The target is maltodextrin glucosidase from Vibrio, possibly a single domain of it.

Target sequence: MPFLFHPQSEDGLSFDGTHLTVTLHIEPIQDISKVVLRHEPDNEQFFVEMSQLEDKGRLQTWQARFPINQDRDVTHYVFKVQTTTAQYWLDARGVTNRIPPKEYHFKFNAEHRPADWVQSQVFYQSS

Starting antibody Fv, numbered sequentially along each chain: VH: EVQLVESGGSVVQPGRALRLSCAASGITFSDYSMYWVRQAPGKGLEWLGYIKKRSGKAYYADSVKGRFTISRDNSKNTLYLQMNSLRIEDTAVYYCAKKYRYSEDYDYGEEVWGQGTTVTVSS VL: QSVLTQPRSVSGSPGQSVTISCTGTSSFTLDYHLISWYQQHPGKAPKFMIYDNDSRASGVPDRFSGSKSGNTASLIISGLQAEDEADYYCSSFPRPYVLVFGGGTQLTVL

All structures and binding changes here are computed predictions, not measurements.

## Candidate 1: VL position 94

The binder carrying VL Pro94→Ile is predicted to match the starting design, our first parent. This CDR-L3 proline only grazes target Pro67, and isoleucine finds no lasting partner. VH Lys53 loses a backbone hydrogen bond to target Glu44, at little apparent cost. The parent stays.

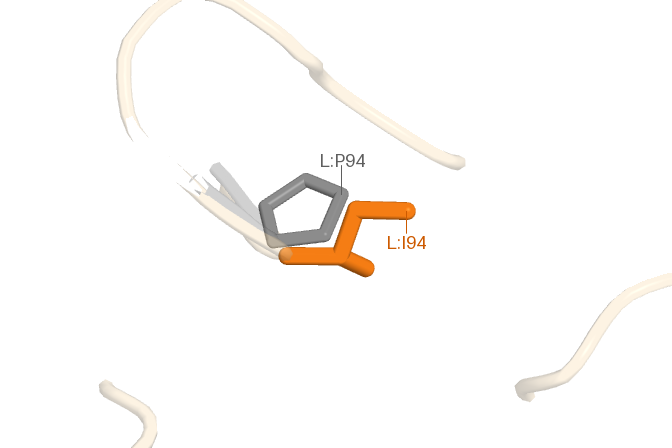
VL Pro94→Ile, with the old side chain in gray, the new in orange, and no target residues (blue in close-ups) near enough to draw. Here and below, any dashes link polar atoms that lie close in one sampled model; the discussion ignores those that don't recur across predictions.

## Candidate 2: VH position 50

The VH Tyr50→Leu variant is expected to bind far more weakly than the parent. In CDR-H2, the tyrosine hydrogen-bonds to target Glu44 and rests against both it and Phe46. Leucine has neither hydroxyl nor ring, which may explain the drop, though the variant yields no reliable model to check.

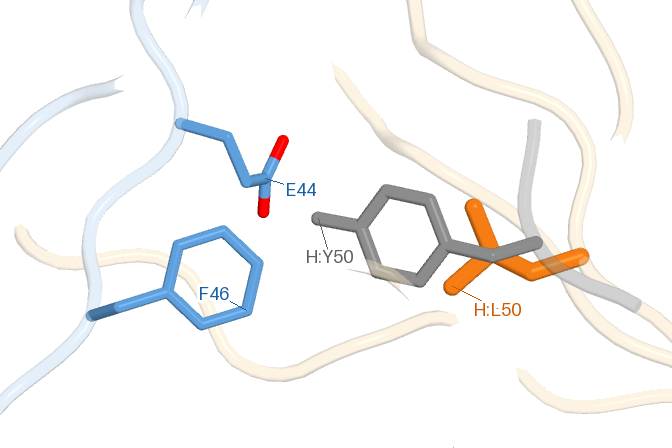
VH Tyr50→Leu beside target Glu44 and Phe46.

## Candidate 3: VL position 96

In the prediction, VL Pro96→Tyr looks like a big step backward. The CDR-L3 proline nestles against target His39, Pro41 and Phe46. The mutant cannot be placed with confidence, but a bulky tyrosine plausibly crowds this spot or loosens a loop that proline holds in shape.

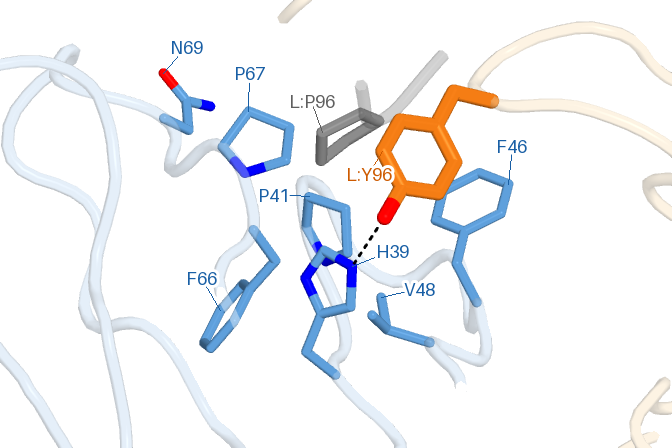
VL Pro96→Tyr near target His39, Pro41 and Phe46.

## Candidate 4: VL position 34

With VL Leu34→Phe, the binder outperforms the parent in predicted binding. Both side chains reach from CDR-L1 to target Val36, Phe47, Val48 and Glu49, so the larger ring probably covers the same, mostly nonpolar strand surface more fully.

The gain comes despite losses elsewhere: VH Lys99 leaves target Phe46, and the backbones of VH Tyr102 and VL Asp31 give up hydrogen bonds to target Gln45 and Ser51, respectively. This candidate becomes the parent.

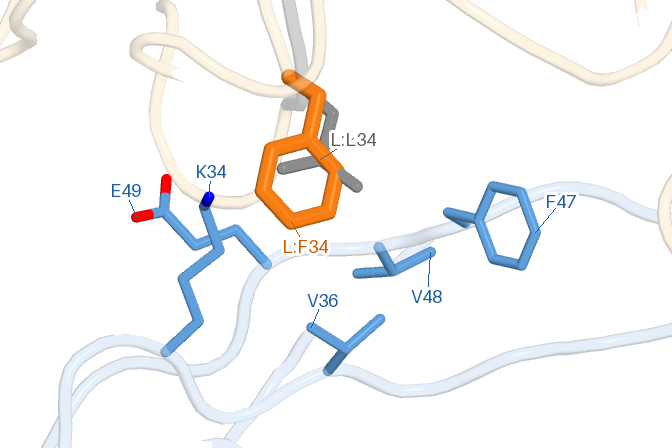
VL Leu34→Phe with target Lys34, Val36 and Phe47 through Glu49.

## Candidate 5: VH position 50

Consider VH Tyr50→Leu on the new parent: predicted affinity falls sharply. Tyrosine touches and hydrogen-bonds to target Glu44, while leucine holds on to nothing consistently. VH Lys99 also loses its hydrogen bond to the target's Gln45 backbone.

Nearby, VH Lys53 settles against target Glu44, and VH Lys57 and Tyr59 make polar contacts with target Asp42. These evidently cannot replace what tyrosine supplies.

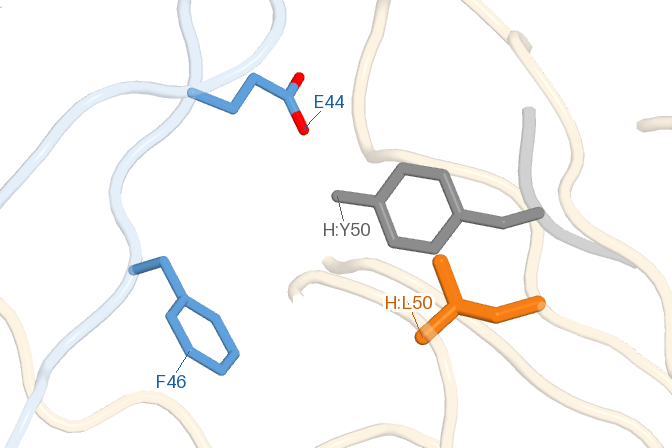
VH Tyr50→Leu with target Glu44 and Phe46.

## Candidate 6: VL position 97

The binder carrying VL Tyr97→Lys falls far short of the parent in predicted binding. This CDR-L3 tyrosine hydrogen-bonds to the backbone of target Pro41 and lies against Glu44 and Phe46. Lysine might seem suited to an acidic loop, but no dependable binding arrangement emerges. A flexible, charged chain is probably a poor substitute for a flat ring.

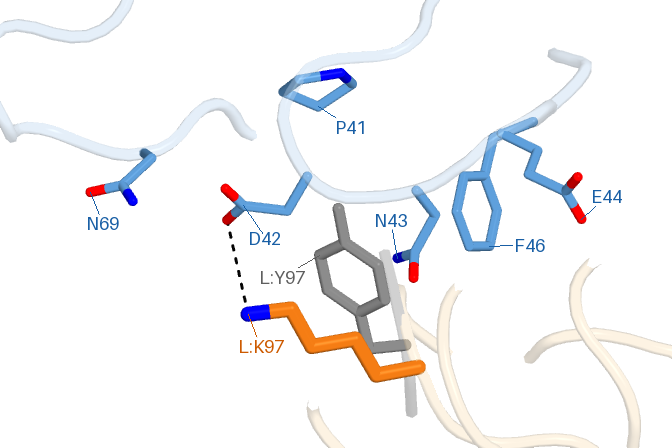
VL Tyr97→Lys by target Pro41 through Glu44, Phe46 and Asn69.

## Candidate 7: VL position 97

The VL Tyr97→Asn variant is expected to show much weaker binding. Asparagine gives up the tyrosine's contacts and merely brushes target Asn69, suggesting that hydrogen-bonding ability is little use here without reach and surface area.

VL Tyr32 gains contact with target Ser51, but the VH Asp107 salt bridge to target Lys80 disappears. So do hydrogen bonds from VH Lys99 to target Gln45 and from VL Ser55 to target Lys34.

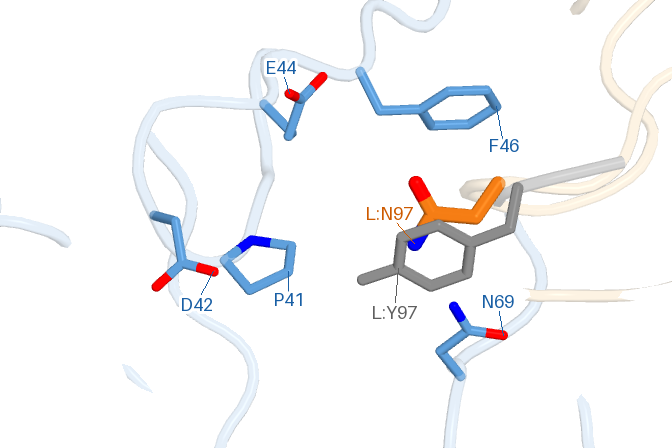
VL Tyr97→Asn near target Pro41, Glu44, Phe46 and Asn69.

## Candidate 8: VH position 102

As modelled, VH Tyr102→Ser looks like a step backward. The CDR-H3 tyrosine only skims target Arg38 and Gln45, and serine actually gains a hydrogen bond to Gln45 through its own backbone. However, the salt bridge between VH Asp107 and target Lys80 is lost. The ring may help position the loop, though the local contacts don't explain the decline.

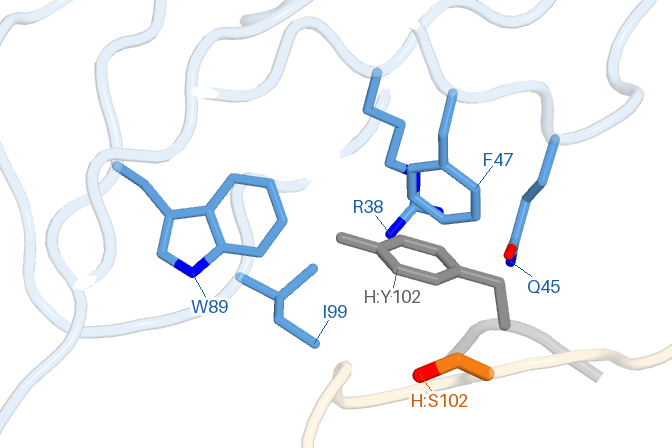
VH Tyr102→Ser near target Arg38, Gln45 and Phe47.

## Candidate 9: VL position 97

With VL Tyr97→Trp, the binder is predicted to outperform the parent. Where tyrosine bonds to the target's Pro41 backbone and leans on Glu44 and Phe46, tryptophan spreads across Pro41, Asp42 and Phe46 and hydrogen-bonds to Glu44. VL Arg95 loses touch with target Pro67.

Taken with lysine and asparagine, this suggests the site prefers a broad aromatic ring that can also donate a hydrogen bond. Tryptophan joins VL Phe34 in the parent.

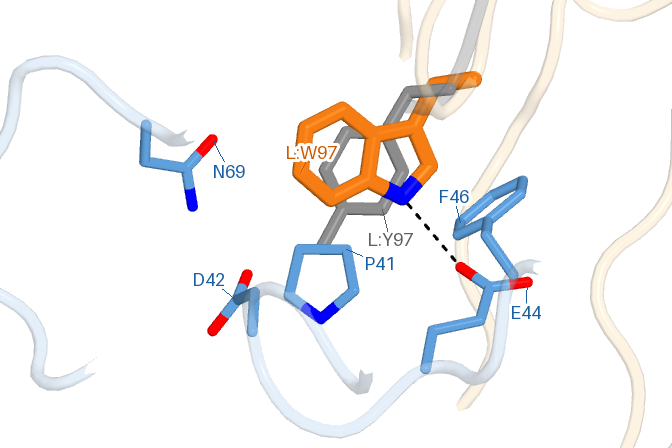
VL Tyr97→Trp with target Pro41, Asp42, Glu44 and Phe46.

## Candidate 10: VH position 52

Consider VH Lys52→Arg, which greatly lowers predicted affinity. The CDR-H2 lysine sits against target Asp42 and forms a salt bridge with it. Arginine keeps the charge, yet the model cannot settle on a complex. Its larger, flat end group may fit poorly beside this loop.

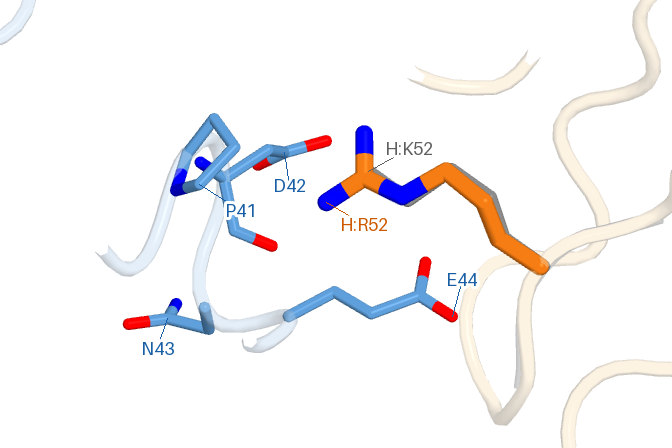
VH Lys52→Arg, overlaid on the parent's pose, with target Pro41 through Glu44.

## Candidate 11: VL position 32

The binder carrying VL Tyr32→Arg badly underperforms the parent in predicted binding. This CDR-L1 tyrosine makes a backbone-to-backbone hydrogen bond with target Glu49 and lies over Ala64 and Arg65. Arginine could in principle keep that bond, but it removes the ring and brings positive charge toward Arg65. Either might matter, and the mutant's structure is too uncertain to tell.

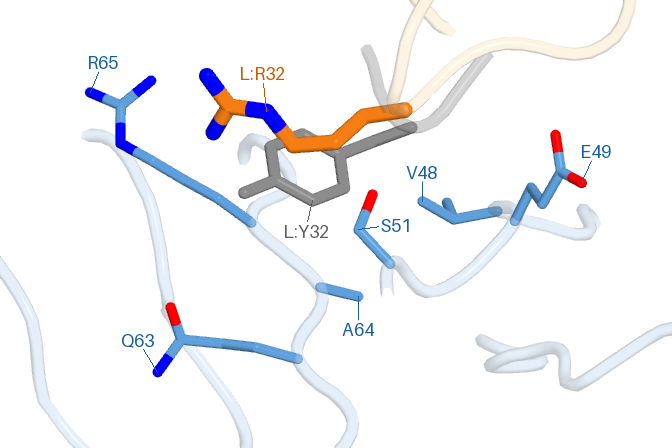
VL Tyr32→Arg near target Glu49, Ala64 and Arg65.

## Candidate 12: VH position 103

The VH Ser103→Tyr variant is expected to bind more weakly. The backbone of this CDR-H3 serine hydrogen-bonds to target Arg38, whereas tyrosine keeps no consistent contact. The bigger side chain may shift the loop enough to break that bond, without finding a surface of its own.

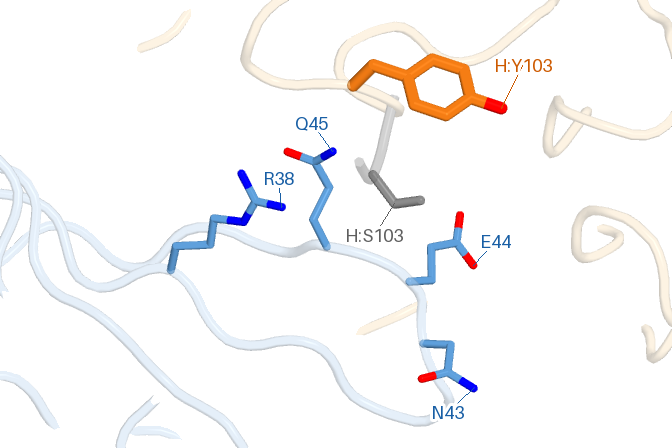
VH Ser103→Tyr near target Arg38 and Asn43 through Gln45.

## Candidate 13: VL position 34

By prediction, VL Phe34→Lys is a major setback. The phenylalanine now covers target Lys34 as well as Val36, Phe47, Val48 and Glu49. No trustworthy complex emerges with lysine. Burying a charge on this largely hydrophobic patch, close to the target's own lysine, likely costs more than any attraction to Glu49 repays.

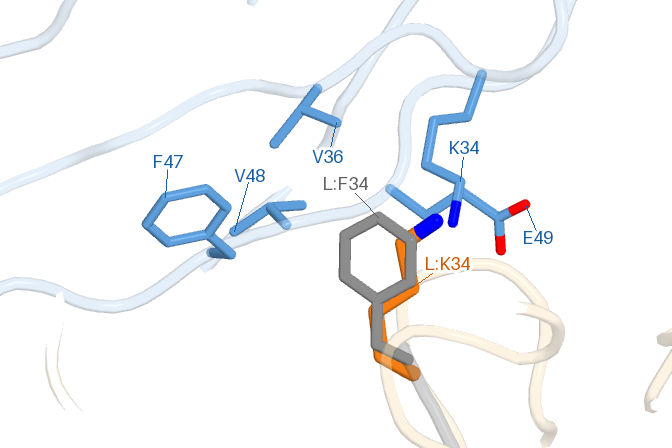
VL Phe34→Lys, overlaid on the parent's pose, with target Lys34, Val36 and Phe47 through Glu49.

## Candidate 14: VL position 34

With the reversion VL Phe34→Leu, the binder underperforms the parent in modelled binding. Leucine keeps target Val36, Phe47, Val48 and Glu49 but no longer reaches Lys34. The penalty is milder than lysine's, which suggests that nonpolar character matters most and the ring's extra coverage adds to it. Phenylalanine stays.

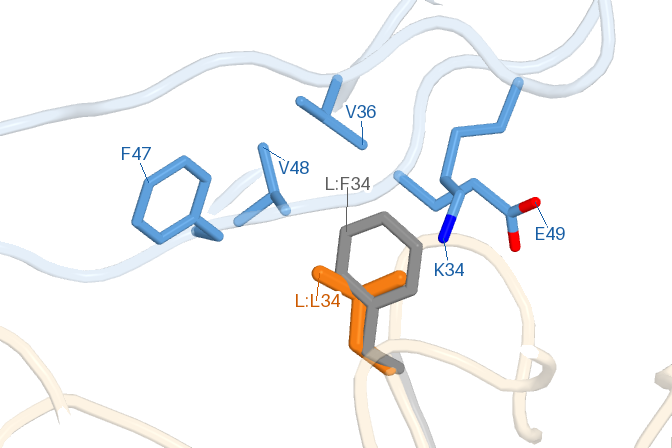
VL Phe34→Leu beside target Lys34, Val36 and Phe47 through Glu49.

## Candidate 15: VH position 52

Consider VH Lys52→Asn, which raises predicted affinity. The salt bridge to target Asp42 gives way to a hydrogen bond with that residue's backbone, while VH Arg101 loses contact with target Phe47. Since arginine fares so poorly here, fit seems to count for more than charge, and a short, neutral amide may sit more comfortably against the loop. This becomes the parent.

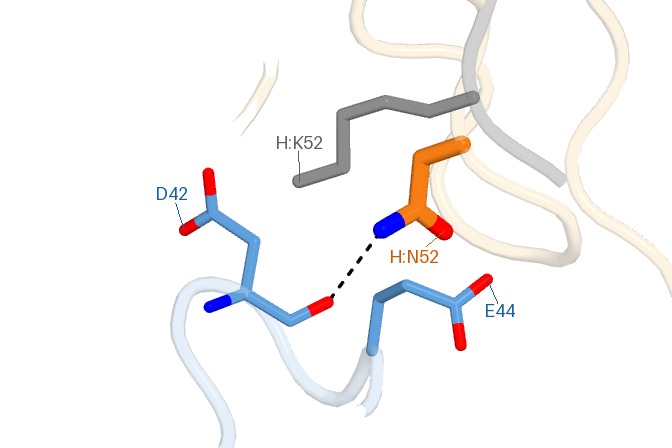
VH Lys52→Asn with target Asp42 and Glu44.

## Candidate 16: VH position 100

The binder carrying VH Tyr100→Asp is predicted to bind about as well as the parent. Neither side chain engages the target consistently from this CDR-H3 position, which probably explains why such a drastic chemical change matters so little. The parent keeps its tyrosine.

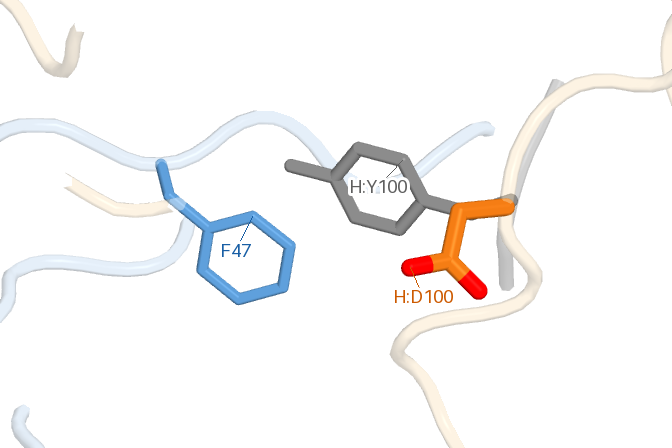
VH Tyr100→Asp near target Phe47.

## Candidate 17: VL position 96

The VL Pro96→Met variant is expected to bind far more weakly. Proline touches target Pro41 and Phe46, while methionine keeps Pro41 but trades Phe46 for His39. VL Tyr32 picks up target Ser51 and Gln63, and VH Lys99 loses its hydrogen bond to the target's Gln45 backbone. Together with the tyrosine result, this points to a need for proline's compact, rigid shape.

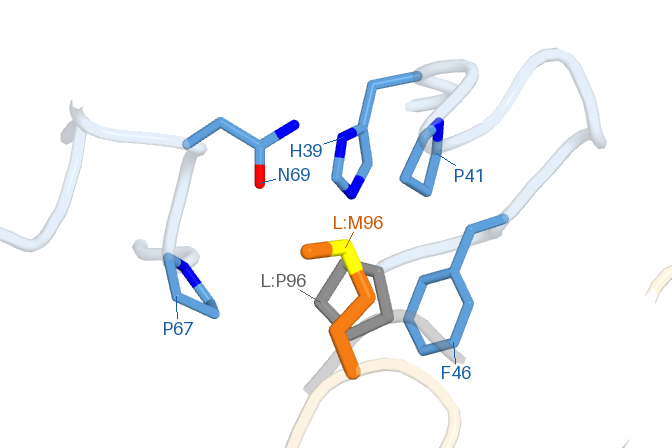
VL Pro96→Met near target His39, Pro41 and Phe46.

## What the target wants

The best design is candidate 15, which carries VH Lys52→Asn/VL Leu34→Phe/VL Tyr97→Trp. It has a confidently modelled interface and is predicted to bind far better than the starting design.

Final sequence: VH: EVQLVESGGSVVQPGRALRLSCAASGITFSDYSMYWVRQAPGKGLEWLGYINKRSGKAYYADSVKGRFTISRDNSKNTLYLQMNSLRIEDTAVYYCAKKYRYSEDYDYGEEVWGQGTTVTVSS VL: QSVLTQPRSVSGSPGQSVTISCTGTSSFTLDYHFISWYQQHPGKAPKFMIYDNDSRASGVPDRFSGSKSGNTASLIISGLQAEDEADYYCSSFPRPWVLVFGGGTQLTVL

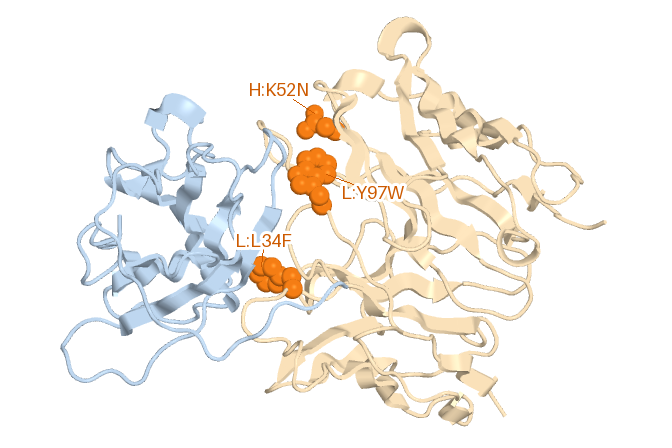
The final complex, with the target in pale blue, the binder in pale orange and the mutated side chains as orange spheres.

The predictions favor aromatic cover on the target's strands: VL Phe34 over the patch around Val36 and Phe47, and VL Tyr32 over Ala64 and Arg65. At target Pro41 and Phe46, they favor a compact VL Pro96 beside a broad VL Trp97, whose hydrogen bond goes to the Pro41 backbone in the final model.

Along the target's Asp42 to Gln45 loop, they favor well-placed hydrogen bonds, with a short, neutral VH Asn52 at Asp42. VH Ser33, Lys53, Tyr59 and Lys99 also engage this loop, and VL Asp54 and Lys68 form salt bridges with target Lys34 and Glu49, respectively, though none of these binder residues is tested by mutation. VH Tyr50, Tyr102 and Ser103 are worth keeping, even though only Tyr102 shows clear target contacts in the final model.

The predictions argue against positive charge at VL 32, 34 or 97, a small side chain at VL 97, and extra bulk at VL 96, VH 52 or VH 103. VL 94 and VH 100, which contribute little contact, each tolerate the substitution tried.